Q: What surface does this minibinder cover on its target, a Streptomyces acyltransferase?

A: It covers a patch of short strands and neighboring loops, where hydrophobic side chains lie among small glycines and alanines, along with a few arginines. All structures and binding effects here are predicted by computation, and none is measured.

Q: The target sequence is: MTAIGRPIVCLAEGSSIEIGSGTTLISRAPNTPLGVARPVILRTLRPGARMVIGENAGLSGATICASISVTIGNRVLMGADVLIADTDFHPVDMVPRRFEPESRAAAAPVVIGDDVFLGARSIILKGVEIGAGTVVGAGTVVTSSLPPGVVAGGVPCRVLRPVAPASHDGSGRPAHGTRAF

The starting binder is: SSREEMQRMIEEMKELARRAGRGNEEAMEEFLEMMLEFRRRFGGELSMMEMMEIMEMTEAEMFFN

Co-folded model of the target and the binder:
Amino acid sequence: MTAIGRPIVCLAEGSSIEIGSGTTLISRAPNTPLGVARPVILRTLRPGARMVIGENAGLSGATICASISVTIGNRVLMGADVLIADTDFHPVDMVPRRFEPESRAAAAPVVIGDDVFLGARSIILKGVEIGAGTVVGAGTVVTSSLPPGVVAGGVPCRVLRPVAPASHDGSGRPAHGTRAF
Amino acid sequence: SSREEMQRMIEEMKELARRAGRGNEEAMEEFLEMMLEFRRRFGGELSMMEMMEIMEMTEAEMFFN
Repeated sequence: MTAIGRPIVCLAEGSSIEIGSGTTLISRAPNTPLGVARPVILRTLRPGARMVIGENAGLSGATICASISVTIGNRVLMGADVLIADTDFHPVDMVPRRFEPESRAAAAPVVIGDDVFLGARSIILKGVEIGAGTVVGAGTVVTSSLPPGVVAGGVPCRVLRPVAPASHDGSGRPAHGTRAF
Repeated sequence: SSREEMQRMIEEMKELARRAGRGNEEAMEEFLEMMLEFRRRFGGELSMMEMMEIMEMTEAEMFFN
């Protein structure tokens, strides 16, 4: 694991955070126009919570909060300031909710498959599973699971189309999404 | 050259990002697909830091134009 700048890592008692080899955490990005609004934040909120980040992932100012389980696959790339949380942080069905502890909030595991791309400032909410190879557009709020191999985006998030199969024809030309060339 | 082709794709991604940032949904789809193709074609030649910087640089155009 490589860190650029200093990430914030906070562990609840009896919880774990595992980070695979080759994964890069960028908490300071002075050479890019957006930079990062904050350091990478990896936070477990309940005893026994698990966070797993696979090999060769790239996180730029991401915040990942795990109350139960957040699993990030291998080779996942995140644009600046992505938020992933497996919890609502406060109970939705209680009043006044801002005084209720996180331990009473609804939570459900988040799973991000291998080779997923999460665009800048996207938000992944509790209980979401994103299938391998899926791409999520910048600024998307993902409230429901996504199948593998799709392009998704918008608010509300929707599947836009399948990702084109990786193919290498005899010419070496890539298939653009703009038109057949 | 490979570097010239890379630079042309980066500039095309920036233009798609600008259109996407103005609300063009088709441009957003095209941007995402081109980013995937960029990663496929050049990911083995670039360090993780370089890939992430290019990704952020092109996405930034959605927010500052």

Each trial alters the best binder so far, called the parent. What does M52→Y, in helix 3, do in trial 1?

A: The starting binder has no reliable placement, so M52 has no known partners. The substitution is disfavored by the calculation. The tyrosine variant also fails to settle, leaving no contacts to explain the result.

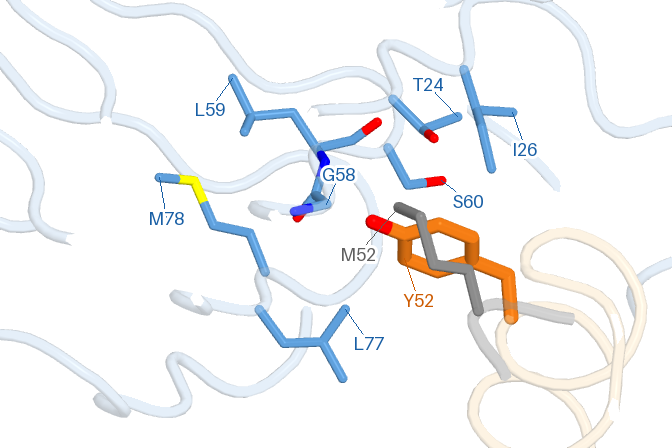
M52→Y near target I26, L59 and S60, with the old side chain gray, the new one orange and target residues blue. Dashes in these pictures mark polar contacts in a single prediction; some don't hold up in repeat predictions, and the text doesn't count them.

Q: Trial 2 changes two other helix 3 methionines, M49→L/M62→Y. What happens?

A: Neither starts with defined contacts. The calculation favors the pair, which becomes the parent. The binder now settles, with L49 against target I4 and I26 and Y62 against target A138. These nonpolar contacts may anchor both ends of the helix, though neither substitution can be credited alone.

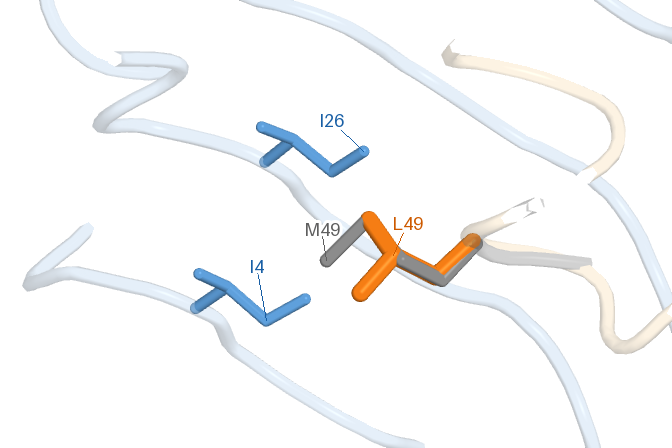
M49→L beside target I4 and I26.

Q: Trial 3 is E56→D. The glutamate touches target T32 and hydrogen-bonds to target S60. How does a shorter acid fare?

A: It is favored and carried forward. D56 gives up S60 but hydrogen-bonds to target T32 and the backbone of L34 and G35, while resting against T32 and L34. The shorter reach probably suits the carboxylate to this loop.

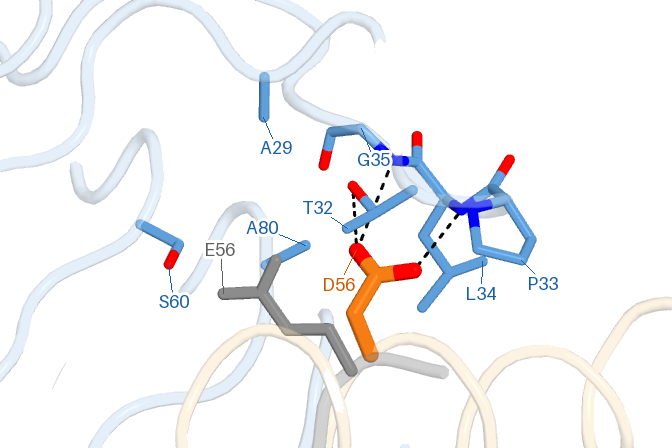
E56→D with target T32, L34, G35 and S60.

Q: Trial 4 combines L36→A/R39→M/M48→T. In helix 2, L36 touches target V135 and V163, while R39 touches target L77 and hydrogen-bonds to the R75 backbone. M48 also meets L77. And the result?

A: The calculation favors the set, making it the parent. A36 retains V163, M39 moves to target F117, and T48 only grazes the surface around target T24 and L77. Binder M51 gains L77 and E59 gains F117, while binder E25, M28 and L32 each lose a contact. Smaller side chains may let the helices reseat, but the individual contributions are unknown.

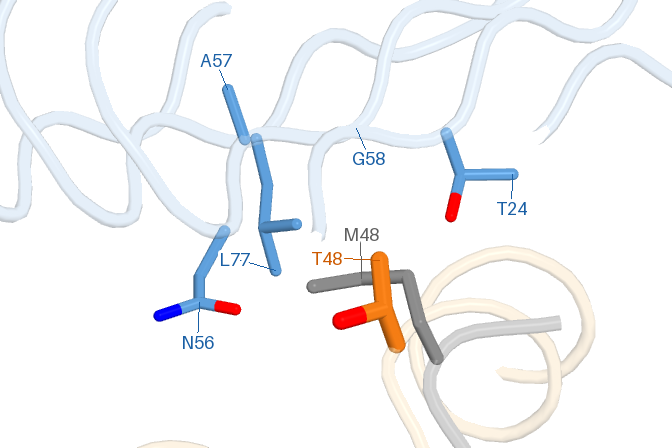
M48→T near target T24, N56, G58 and L77.

Q: Trial 5 makes the reversal D56→E. Here the aspartate touches target T32 and L34, hydrogen-bonding to T32 and the L34 backbone. Does length matter?

A: Glutamate is disfavored, so D56 stays. E56 keeps the T32 interactions and still touches L34, but its backbone bond goes to G35 instead. Together with trial 3, this suggests that the bond to the L34 backbone is valuable.

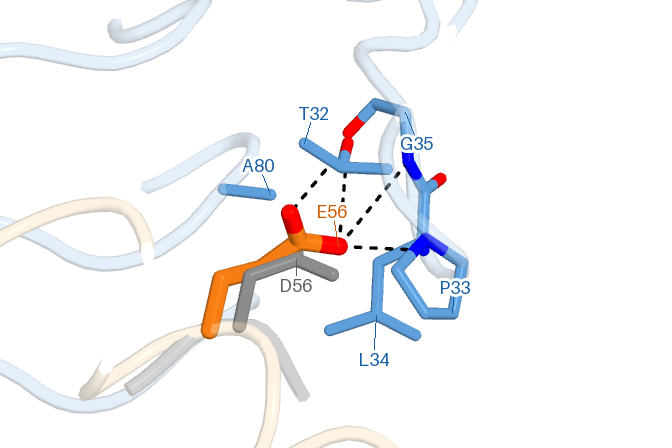
D56→E beside target T32, L34 and G35.

Q: What about E59→L/F64→V in trial 6? E59 lies against target F117, G119 and A120 and hydrogen-bonds to the A120 backbone. F64, just beyond helix 3, touches target L34.

A: This pair is strongly disfavored by the calculation, and the binder loses its defined position. Leucine's side chain cannot hydrogen-bond, and valine offers less surface than phenylalanine. Either could be responsible.

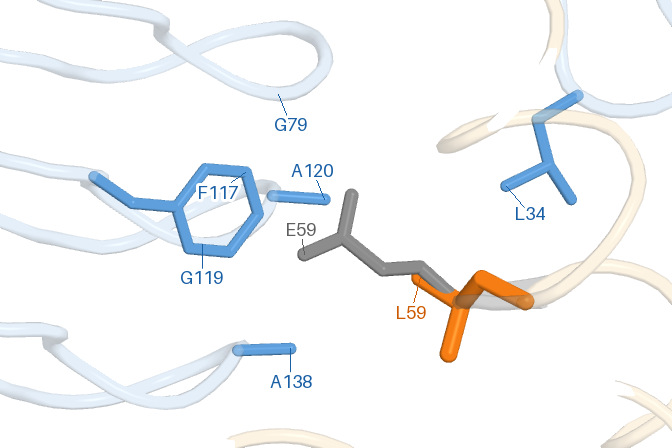
E59→L near target F117, G119 and A120.

Q: Trial 7 is E33→F/Y62→D. E33 touches target V151 and forms a salt bridge with target R161, while Y62 rests on A138. What is predicted?

A: The calculation disfavors it heavily, and no dependable binding arrangement remains. A salt bridge is removed and a charge replaces the ring next to a nonpolar alanine, but their effects cannot be separated.

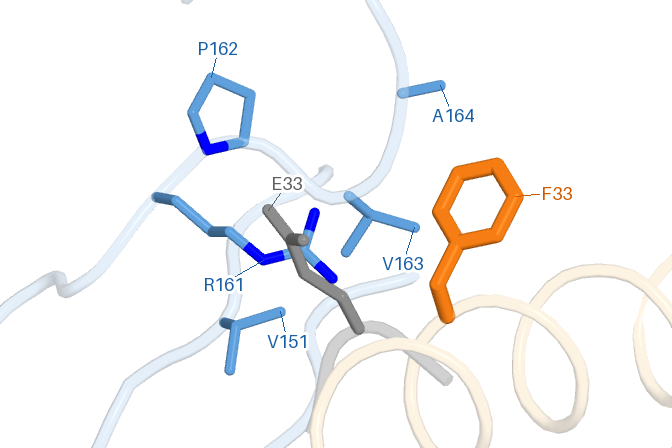
E33→F near target V151, R161 and V163.

Q: In trial 8, E53→K/F63→H, the glutamate touches target T32 and the phenylalanine meets target L34, A120, R121 and A138. How does that go?

A: The pair is disfavored. K53 merely brushes T32, and H63 keeps only L34. Binder M39 gains target L77, and binder M52 trades target S60 for T24. A smaller, more polar ring plausibly fills the space between the loops less well, although the charge reversal may also contribute.

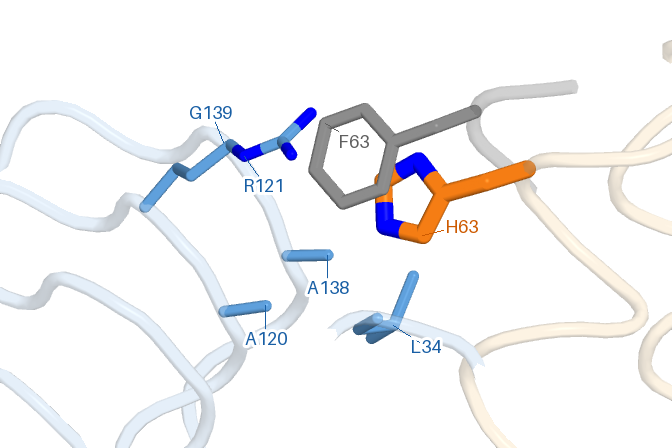
F63→H among target L34, A120, R121 and A138.

Q: Trial 9 is M39→H. Can histidine replace the methionine that lies against target F117?

A: The calculation strongly disfavors it. H39 contacts the target's terminal F181 instead. Binder A36 loses V163 and E59 loses F117, although M55 gains L77. Both methionine and the earlier arginine are long and flexible, so the shorter, stiffer histidine may be the wrong shape.

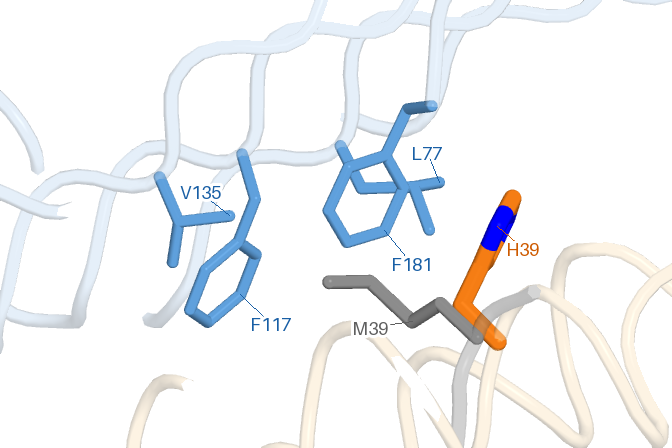
M39→H with target L77, F117 and F181.

Q: Trial 10 shortens an acid, E59→D. The glutamate spans target F117, G119 and A120 and bonds to the A120 backbone. What follows?

A: Aspartate is disfavored by a wide margin, and the binder has no clear placement. The charge is unchanged, which points to reach: glutamate's extra carbon probably allows both the packing and the hydrogen bond.

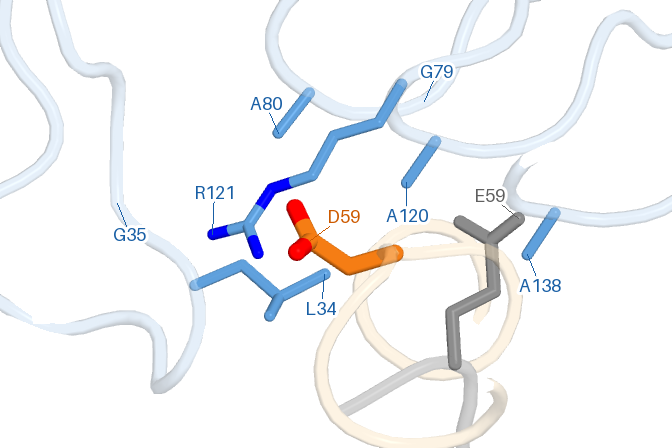
E59→D, laid onto the parent's pose, near target G79, A80 and A120.

Q: Trial 11 pairs T48→F/Y62→M. T48 skims target T24, N56, A57, G58 and L77, and Y62 touches A138. How do they fare?

A: They are strongly disfavored, with no settled complex. Phenylalanine might crowd a spot that accommodates threonine, or methionine might be a poor replacement for the tyrosine ring. The trial does not distinguish these possibilities.

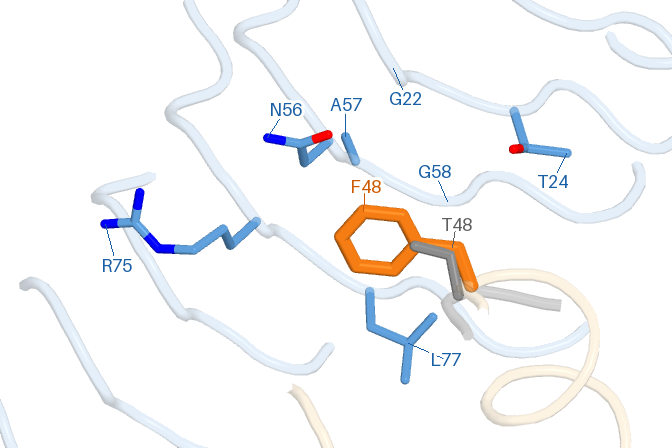
T48→F near target T24, N56, G58 and L77.

Q: Trial 12 enlarges a side chain, A60→L, where alanine sits against target P33 and L34. What does the calculation say?

A: It disfavors leucine sharply. L60 still touches L34 but loses P33. The helix probably passes so close to this loop that extra bulk disturbs the fit.

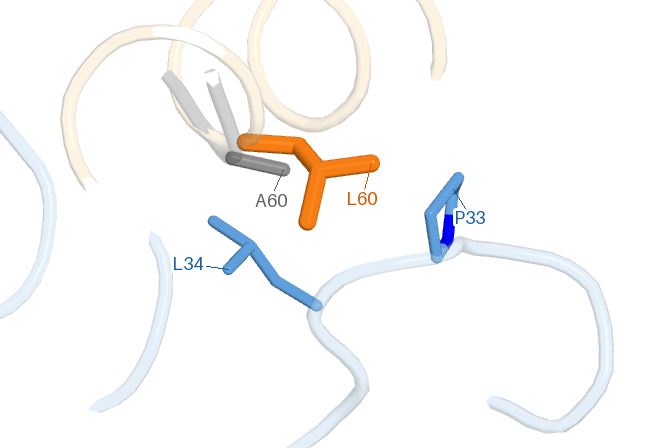
A60→L beside target P33 and L34.

Q: Trial 13 is L49→I/M52→S. L49 touches target I4, and M52 stretches across target I26, G58, L59 and S60. What is the effect?

A: The combination is strongly disfavored by the calculation, leaving the binder's position uncertain. Serine is probably too small and polar to cover methionine's patch, but isoleucine's different branching could matter too.

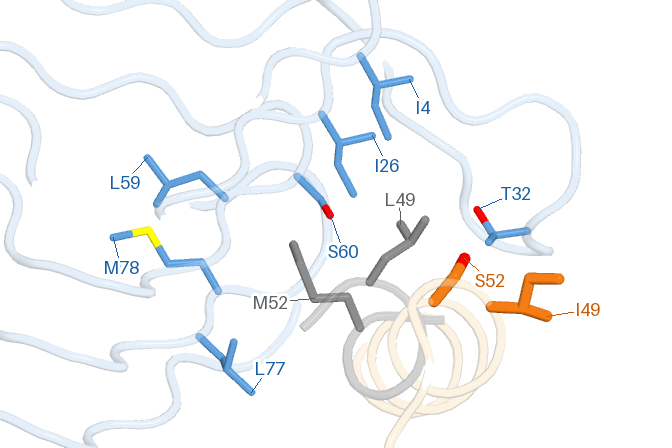
L49→I/M52→S, laid onto the parent's pose, near target I4, I26, L59 and S60.

Q: Trial 14 is E33→Y, replacing the glutamate that touches target V151 and pairs with R161. How does it compare?

A: Tyrosine is favored and joins the parent. Y33 lies against target R161, V163 and A164, while binder E30 picks up a salt bridge with R161. The ring likely adds packing while its neighbor supplies the charge pairing. This casts suspicion on Y62→D in trial 7, though phenylalanine at 33 is never tested alone.

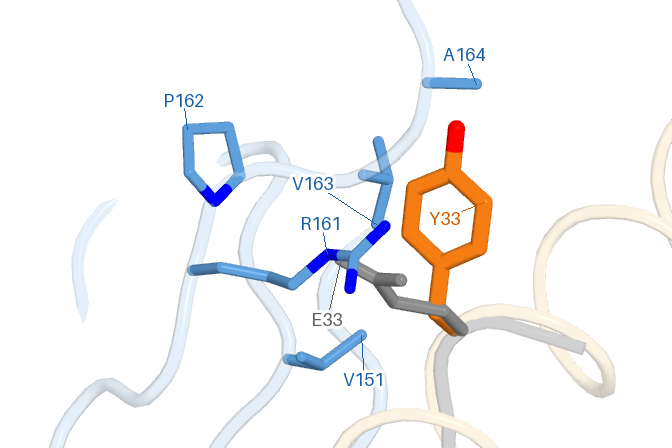
E33→Y with target R161, V163 and A164.

Q: Trial 15 makes M28→Y in helix 2, where methionine has no consistent contact with the target. What changes?

A: The calculation is essentially indifferent, so M28 stays. Y28 touches target G153 and L160 and hydrogen-bonds to the G154 backbone. These added contacts do not explain the level result.

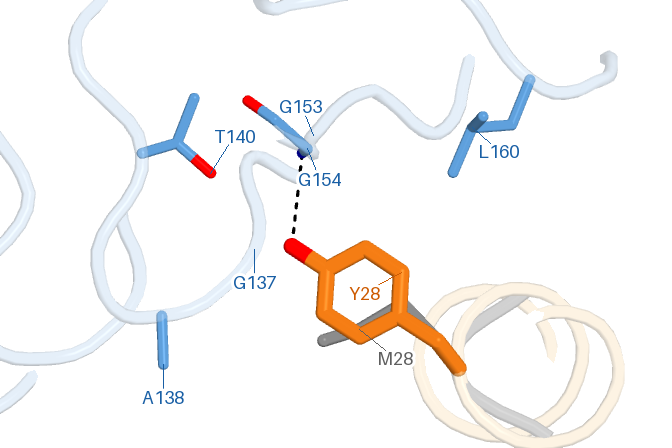
M28→Y near target G153, G154 and L160.

Q: Trial 16 is D56→S. In this parent, the aspartate touches target T32 and L34 and bonds to the L34 backbone. Can a hydroxyl do that job?

A: Serine is heavily disfavored, and the binder no longer docks reliably. With glutamate also behind aspartate, the loop seems to need a carboxylate held at a particular distance.

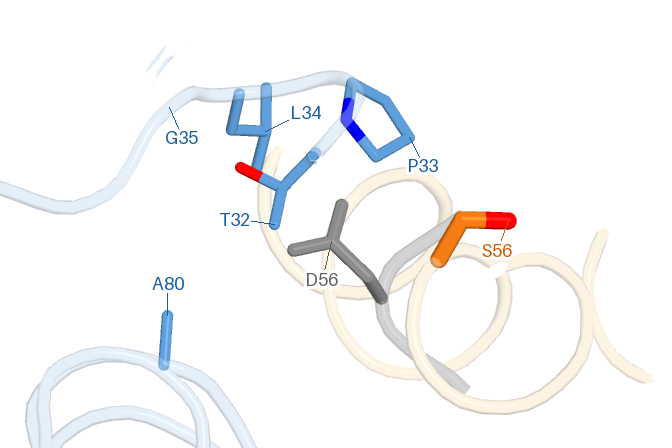
D56→S beside target T32, L34 and G35.

Q: Trial 17 is L32→V/L49→Q. L32 contacts target V135, G137 and V151, and L49 contacts I4. What comes of it?

A: The calculation disfavors the pair, so both leucines stay. V32 keeps the same partners, but Q49 hardly reaches I4. Binder M28 gains target G153 and L160, and A36 swaps V163 for V135. Weaker hydrophobic contact at 49 is a plausible cause, though the smaller valine may share the blame.

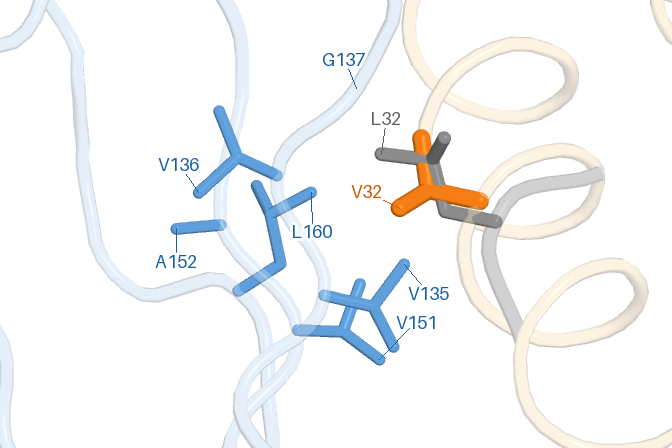
L32→V with target V135, G137 and V151.

Q: Which design is best overall?

A: It is the trial 14 design, carrying E33→Y/L36→A/R39→M/M48→T/M49→L/E56→D/M62→Y. The calculation favors it greatly over the start and predicts its interface with confidence.

Its sequence is: SSREEMQRMIEEMKELARRAGRGNEEAMEEFLYMMAEFMRRFGGELSTLEMMEIMDMTEAEYFFN

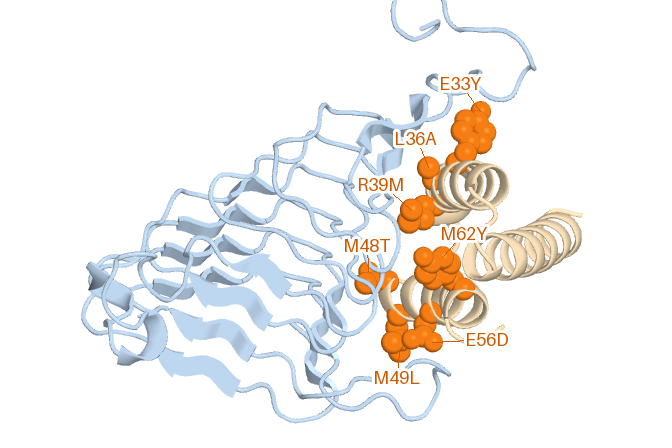
The final complex, with the target pale blue, the binder pale orange and side chains that differ from the start as orange spheres.

Q: What does this target want from a binder?

A: Along binder helix 3, the predictions favor two acids of specific lengths: D56 for the target's L34 backbone and E59 for its A120 backbone. Position 60 should stay small against target P33 and L34. Around these, the favored design places nonpolar L49 and M52 on the target's strands, aromatic Y62 and F63 near target A138, and F64 against L34, although that support comes mostly from combined substitutions.

On helix 2, the predictions favor flexible M39 against target F117 and aromatic Y33 beside target R161 and V163. Binder L32 and A36 add hydrophobic contact, and E25, E29 and E30 pair with target R158 or R161.

The predictions argue against lengthening D56 or reducing it to serine, shortening E59, adding bulk at 60, or placing histidine at 39. More tentatively, they discourage polar replacements at 49, 52 and 63, and giving up the ring at 62.